Scientist: The target is a DUF2251 domain-containing protein from Undibacterium: MNEPLFLTEYHATSHRNVVVVDEGSSVWCYLTEPNGDNPIADCWLLNTIEAPENLDDFGSSESAPPATRRYVSDAAKRALPSEESIKFLWSKDGESVAVYIGQELLGFIAHNIPRGFSTNLREEGPFGSPLDRELFSMLFM

The starting binder is a nanobody, numbered sequentially along its chain: QVQLQESGGGLVQAGGSLRLSCAASGSTISGKFLTWYRQAPGKQREWVATMRPAGIIDYASSVEGRFTLSRDNAKNTVYLQMNSLKPEDTAVYYCNLYVGGTSYWGQGTQVTVSS

Here is the predicted structure of the unmutated complex.
Amino acid sequence: MNEPLFLTEYHATSHRNVVVVDEGSSVWCYLTEPNGDNPIADCWLLNTIEAPENLDDFGSSESAPPATRRYVSDAAKRALPSEESIKFLWSKDGESVAVYIGQELLGFIAHNIPRGFSTNLREEGPFGSPLDRELFSMLFM
Amino acid sequence: QVQLQESGGGLVQAGGSLRLSCAASGSTISGKFLTWYRQAPGKQREWVATMRPAGIIDYASSVEGRFTLSRDNAKNTVYLQMNSLKPEDTAVYYCNLYVGGTSYWGQGTQVTVSS
Repeated sequence: MNEPLFLTEYHATSHRNVVVVDEGSSVWCYLTEPNGDNPIADCWLLNTIEAPENLDDFGSSESAPPATRRYVSDAAKRALPSEESIKFLWSKDGESVAVYIGQELLGFIAHNIPRGFSTNLREEGPFGSPLDRELFSMLFM
Repeated sequence: QVQLQESGGGLVQAGGSLRLSCAASGSTISGKFLTWYRQAPGKQREWVATMRPAGIIDYASSVEGRFTLSRDNAKNTVYLQMNSLKPEDTAVYYCNLYVGGTSYWGQGTQVTVSS
């Protein structure tokens, strides 16, 4: 019986959690409000299926959808990562968080920006924005 | 079963405002992905705005600052307030609700912005 991927990490300064969740056909990251469970931002990380042409053609998950073909790069499909391969990098204040699988940055959530920035998105859309390396450098370096 | 009905479209002069509604039946809109798209004749369908689970909202760069998405859970309805309308906003506007692995679409509502 498969357990869904559900990995959390708490940041003691901001009192926020980051949550990485297998949504069935995709893996998403969420950042919570301080001292609570309500997500205030999300970030699509990868698909576990081939990107569909549109959402009418895919099935199974009730929650967040896979990103569709228009918006993703060729590298968007991945095997479901192990929890051990997932690493988080927080900004110093704990208000922004980046997600790595191994040494590969997959995406990040910036303070006060509800959409994520993802390495394998090539166009802004309902799934978030392409990776912004300048913003990443400002927040994490 | 799940049905969406858009309304509120019409003809408006540039600089004007309209409020679109997307009323849902057969599913609650709370906790779901609800997205507005638009499509002008001869063009690809374009993303406009998304309300994500827990009420997280994001906008396409072309409409950010002019359009506002909101929700009335008691009426099971999402609103798209469109201000400072431009001729380029002319399109059929569709709402989309993602439930149980399936997208549901309304029939669309026409917005026409004259100069």

How does it sit?

Colleague: All structures and binding outcomes here are computed, not measured. In CDR2, I56 rests against target P39, I40, A41 and P114, while R52 and D58 form salt bridges with target D42 and R115, respectively. CDR1's F33 meets target W28, A64 and P65, and CDR3's Y98 meets target L55 and P65. Framework W47 covers the target's E124 to P126 loop. This design is our first reference.

Scientist: Suppose someone swaps in P53S and D58Y. Is that an upgrade for binding?

Colleague: Yes, a predicted upgrade, and both mutations enter the reference. Y58 gives up the salt bridge but still lies against target R115, adding packing and a backbone hydrogen bond with target P126. Position 53 has no steady contact either way, so the tyrosine is the likelier contributor.

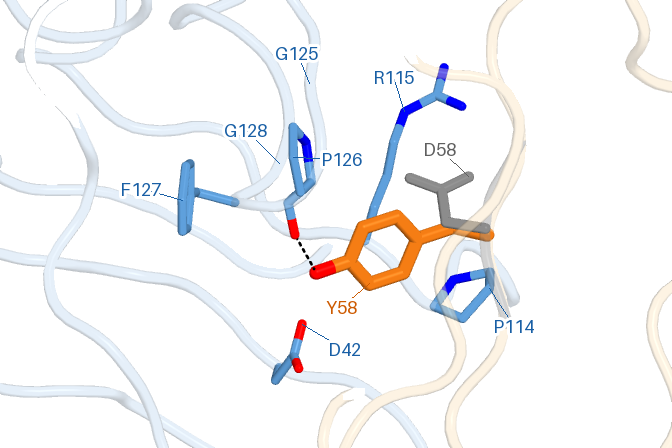
D58Y is shown with the old side chain gray, the new one orange, and target residues including R115 and P126 blue. The close-ups each come from a single predicted structure, whose polar contacts are dashed; the text goes by what most predictions agree on, which may be fewer bonds.

Scientist: Claim: the T35H, A54W variant and the reference bind about equally. True or false?

Colleague: False; predicted binding is far worse. H35, like threonine, only grazes target P126. W54 gains contact with target Y30 and P39, but binder F33 loses target W28, P126 and F127. The added bulk may displace CDR1.

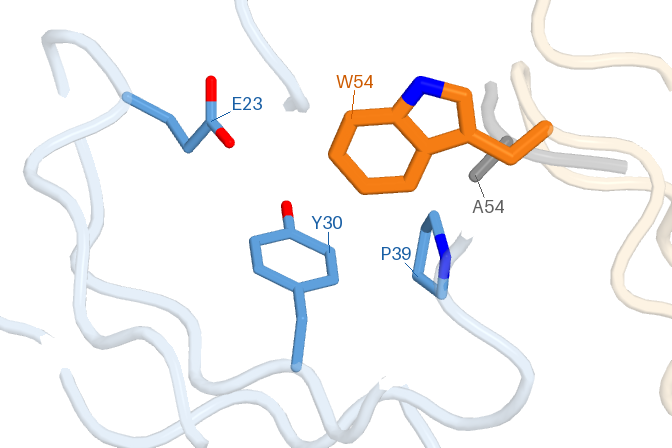
A54W is shown with target E23, Y30 and P39.

Scientist: Real talk, are I56N and Y98I bad news for binding?

Colleague: Yes, predicted binding suffers badly. The variant has no reliable placement. In the reference, I56 covers target P39 through D42 and Y98 meets target L55, F58 and P65, so both patches may lose hydrophobic packing.

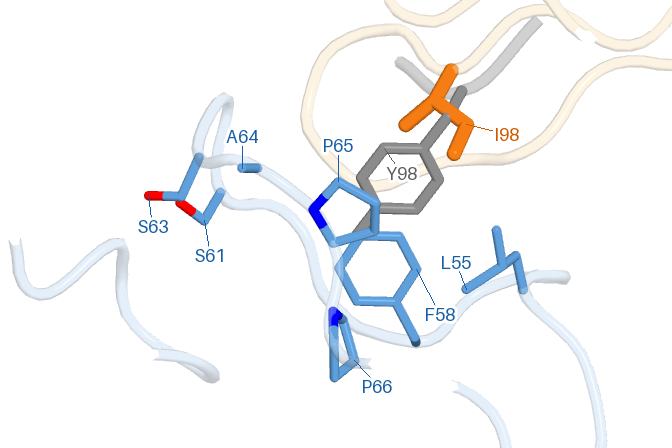
Y98I is shown with target L55, F58 and P65.

Scientist: Do S53Y and Y98L push affinity up or down?

Colleague: Sharply down, in the prediction. L98 keeps the tyrosine's partners and Y53 newly reaches target A64, but binder F33 loses target W28 and binder R52 loses target Y30. Either mutation could be unsettling those contacts.

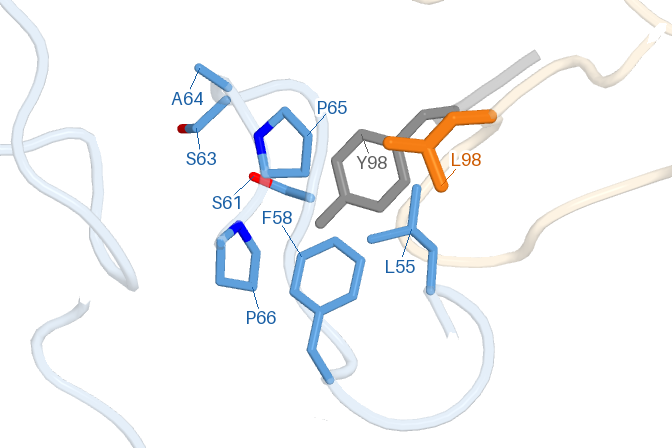
Y98L is shown with target L55, F58 and P65.

Scientist: How do T35I and I56N affect recognition of the target?

Colleague: Predicted recognition suffers greatly, and no dependable pose emerges. T35 only skims target P126, whereas I56 is well packed, so I suspect polar asparagine is a poor substitute there.

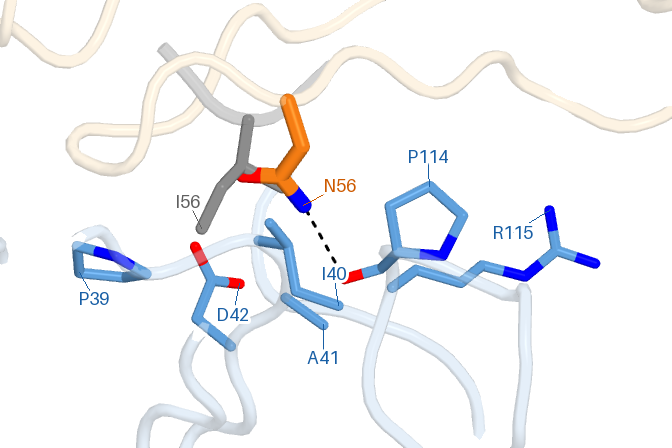
I56N is shown with target P39, I40, A41 and D42.

Scientist: Would the nanobody bind better or worse after F33W and G55N?

Colleague: Better, as modelled, so this becomes the reference. W33 keeps target W28 and P65, trading target P126 and F127 for A64. N55 brushes target N38, P39 and I40, where glycine has no steady contact. Either the broader ring or the added side chain could help.

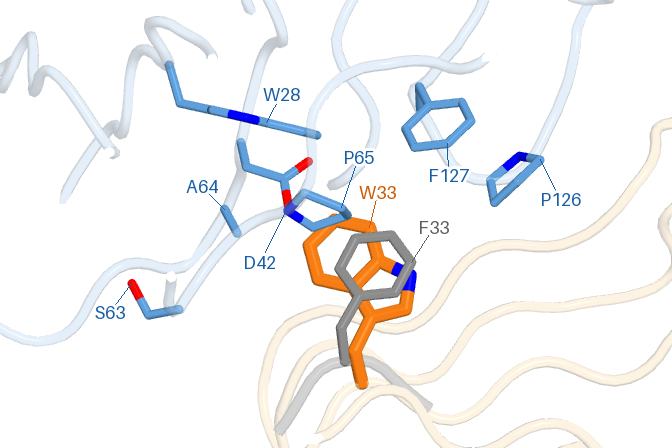
F33W is shown with target W28, A64 and P65.

Scientist: Suppose we put in I56F and Y58F. An upgrade?

Colleague: No, a large predicted downgrade. F56 keeps isoleucine's partners and adds target P114. F58 retains its packing but lacks the hydroxyl that bonds to the target's P126 backbone. That loss, or crowding at 56, may be responsible.

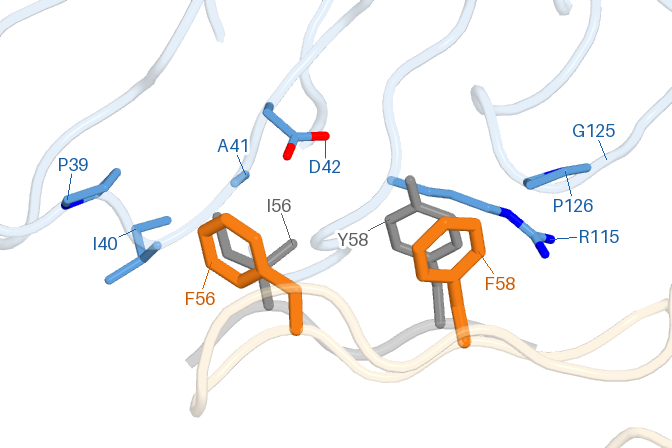
I56F and Y58F are shown with target P39, I40, R115 and P126.

Scientist: Claim: Y59E with S103I leaves binding about the same. True or false?

Colleague: False; the variant is expected to bind far worse. Position 59 loses its backbone hydrogen bond to target R115. Position 103 stays against target L55 but loses their backbone pairing. Both changes suggest the main chain shifts unfavorably.

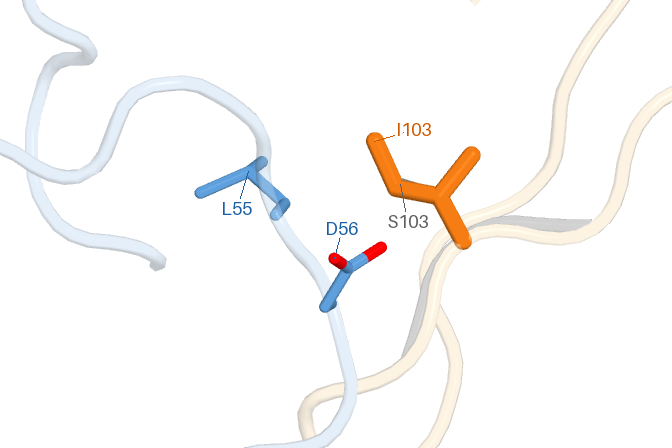
S103I is shown with target L55 and D56.

Scientist: Are I56V and S103Y bad news?

Colleague: Yes, computed binding drops. The shorter V56 keeps target I40 and A41 but loses P39 and D42. Y103 adds target P65 while giving up the backbone bond to target L55. The extra packing apparently cannot offset these losses.

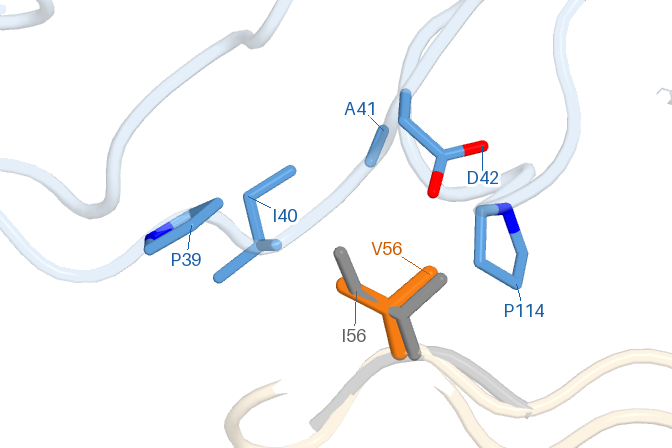
I56V is shown with target P39, I40, A41 and D42.

Scientist: In your opinion, do Y98W and G100R move affinity up or down?

Colleague: Down, by prediction. W98 keeps target L55 and P65 and adds F58, E62 and A64. R100 skims target G59 through E62, where glycine skims only S60. These contacts don't explain the decline.

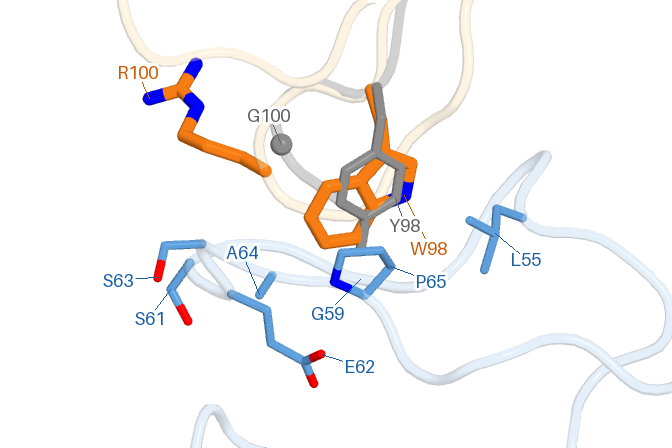
Y98W and G100R are shown with target L55, G59, E62 and P65.

Scientist: Help me understand what Y98S and T102V do to recognition.

Colleague: It is predicted to suffer severely, with the pose left uncertain. T102 only brushes target L55 and D56, so losing Y98's ring against target L55 and P65 seems the likelier cause.

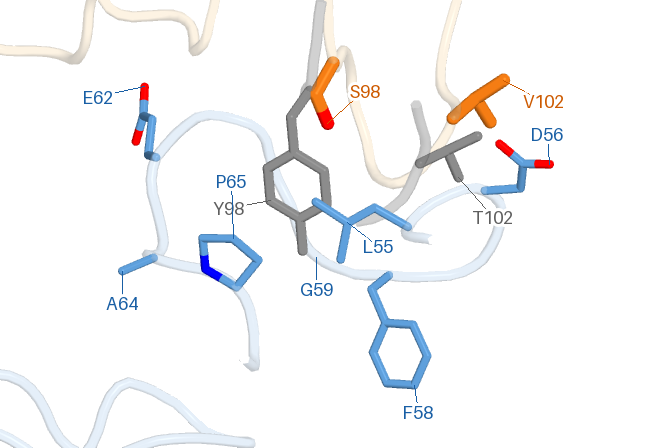
Y98S and T102V are shown with target L55, D56 and P65.

Scientist: Better or worse after I57V and Y58H?

Colleague: Far worse, as modelled. Position 57 grazes target P114 either way. H58 hydrogen-bonds to target D42 and the P114 and P126 backbones, but loses tyrosine's packing against P126, and binder Y59 loses its bond to target R115. Polar bonds may not compensate for the smaller ring.

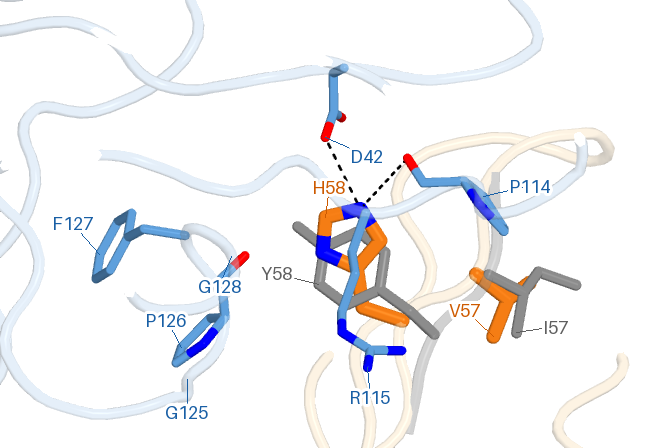
Y58H and I57V are shown with target D42, P114, R115 and P126.

Scientist: Suppose W33M and V99T go in. Is that an upgrade?

Colleague: Yes, predicted binding improves, and both join the reference. M33 keeps target P65 and exchanges W28 and A64 for P126, while binder I56 gains target P114. Position 99 has no steady contact before or after. Flexible methionine may fit better between the prolines, though its effect isn't isolated.

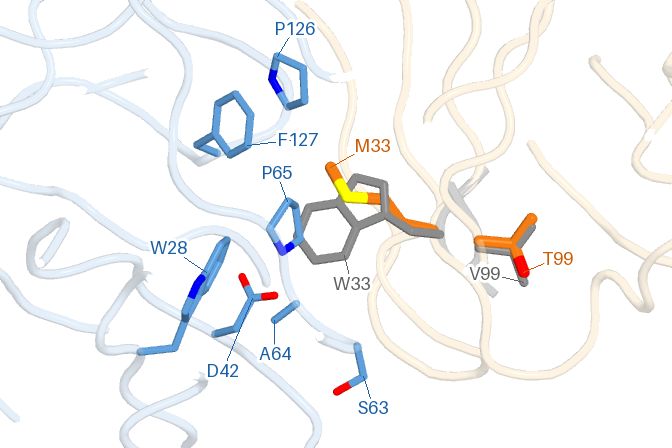
W33M and V99T are shown with target W28, P65 and P126.

Scientist: Claim: the T35L, Y59S variant matches the reference. True or false?

Colleague: False; its computed binding is worse. L35 presses on target P126, which threonine only grazes, and binder M33 loses that contact, suggesting competition for space. S59 also drops tyrosine's light contact with target R115 and E124.

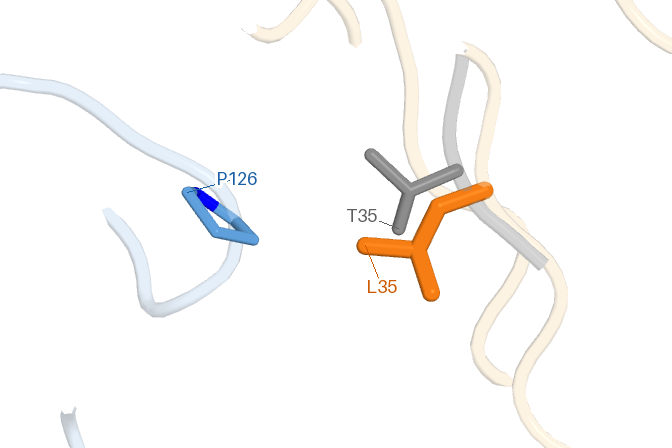
T35L is shown with target P126.

Scientist: Frankly, are I56R and G100L bad news?

Colleague: Yes, expected binding falls steeply, with no trustworthy pose. G100 scarcely meets target S60, while I56 covers target P39 through D42 and P114. A long, charged arginine probably fits that mostly nonpolar patch poorly.

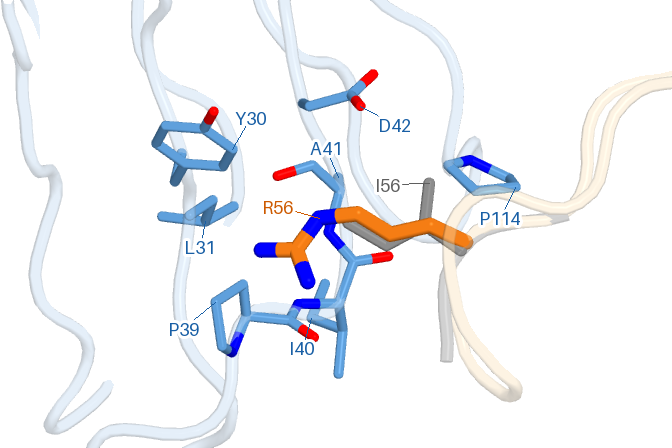
I56R is laid onto the reference pose with target P39, I40, A41 and D42.

Scientist: Which way do Y58S and Y98F push affinity?

Colleague: Down, the prediction says. S58 keeps target R115 but loses the packing and hydrogen bond at target P126. F98 retains target L55 and P65, making serine the stronger suspect, although binder S103's packing against target L55 and binder W105's bond to target D56 also disappear.

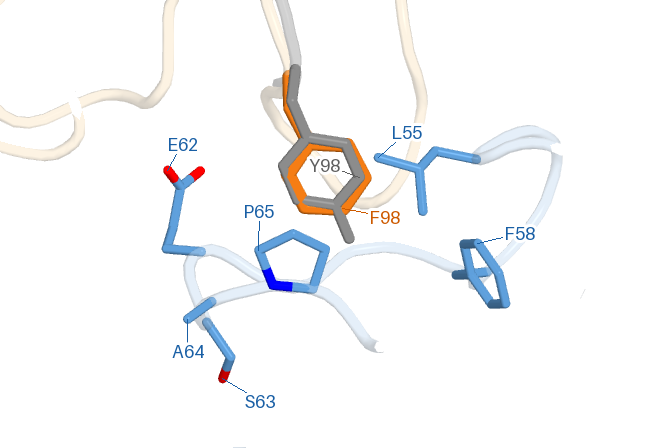
Y98F is shown with target L55, F58 and P65.

Scientist: I wonder how Y98D and T102I affect recognition.

Colleague: Modelled recognition is far worse, and the placement is unresolved. Aspartate likely suits target L55 and P65 poorly, while isoleucine removes a polar group from the position beside target D56.

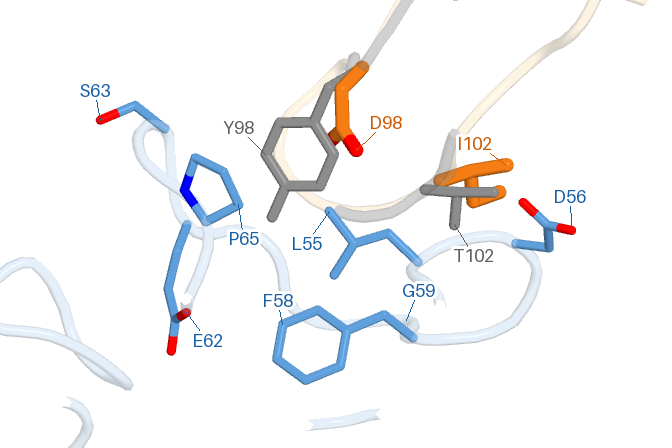
Y98D and T102I are laid onto the reference pose with target L55, D56 and P65.

Scientist: Which design is best overall?

Colleague: The one carrying F33M, P53S, G55N, D58Y and V99T, predicted to bind far better than the start, with a confidently modelled interface: QVQLQESGGGLVQAGGSLRLSCAASGSTISGKMLTWYRQAPGKQREWVATMRSANIIYYASSVEGRFTLSRDNAKNTVYLQMNSLKPEDTAVYYCNLYTGGTSYWGQGTQVTVSS

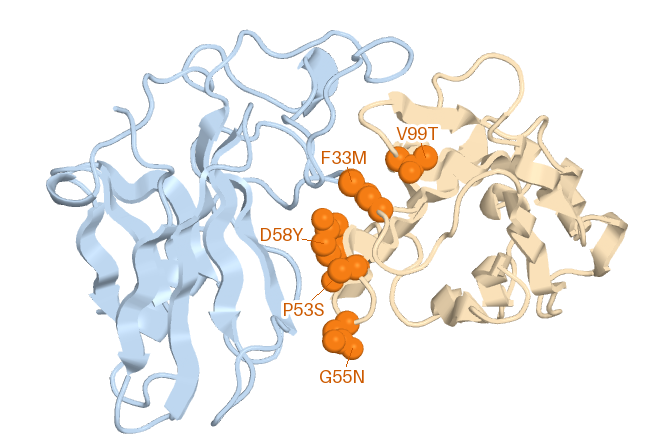
The final complex is shown with the target pale blue, the binder pale orange, and side chains that differ from the start as orange spheres.

Scientist: What does this target want from a binder?

Colleague: Mutations come in pairs here, so individual preferences are inferred. The predictions favor isoleucine at 56 against target P39 through D42, tyrosine at 58 for packing and hydrogen bonding at target P126, and tyrosine at 98 over target L55 and P65. Position 33 suits a hydrophobic side chain, with methionine in the best design.

Polar contacts surround these: binder R52 with target Y30 and D42, binder N55 with target N38, binder E64 with target R115, and CDR3's backbone with target L55, G59 and S60. Framework W47 and S61 hold the target's E124 loop.

The predictions disfavor polar, charged, shorter or aromatic replacements at 56, exchanging the tyrosines at 58, 59 or 98, and extra bulk at 35, 100 or 103, even when it adds contacts.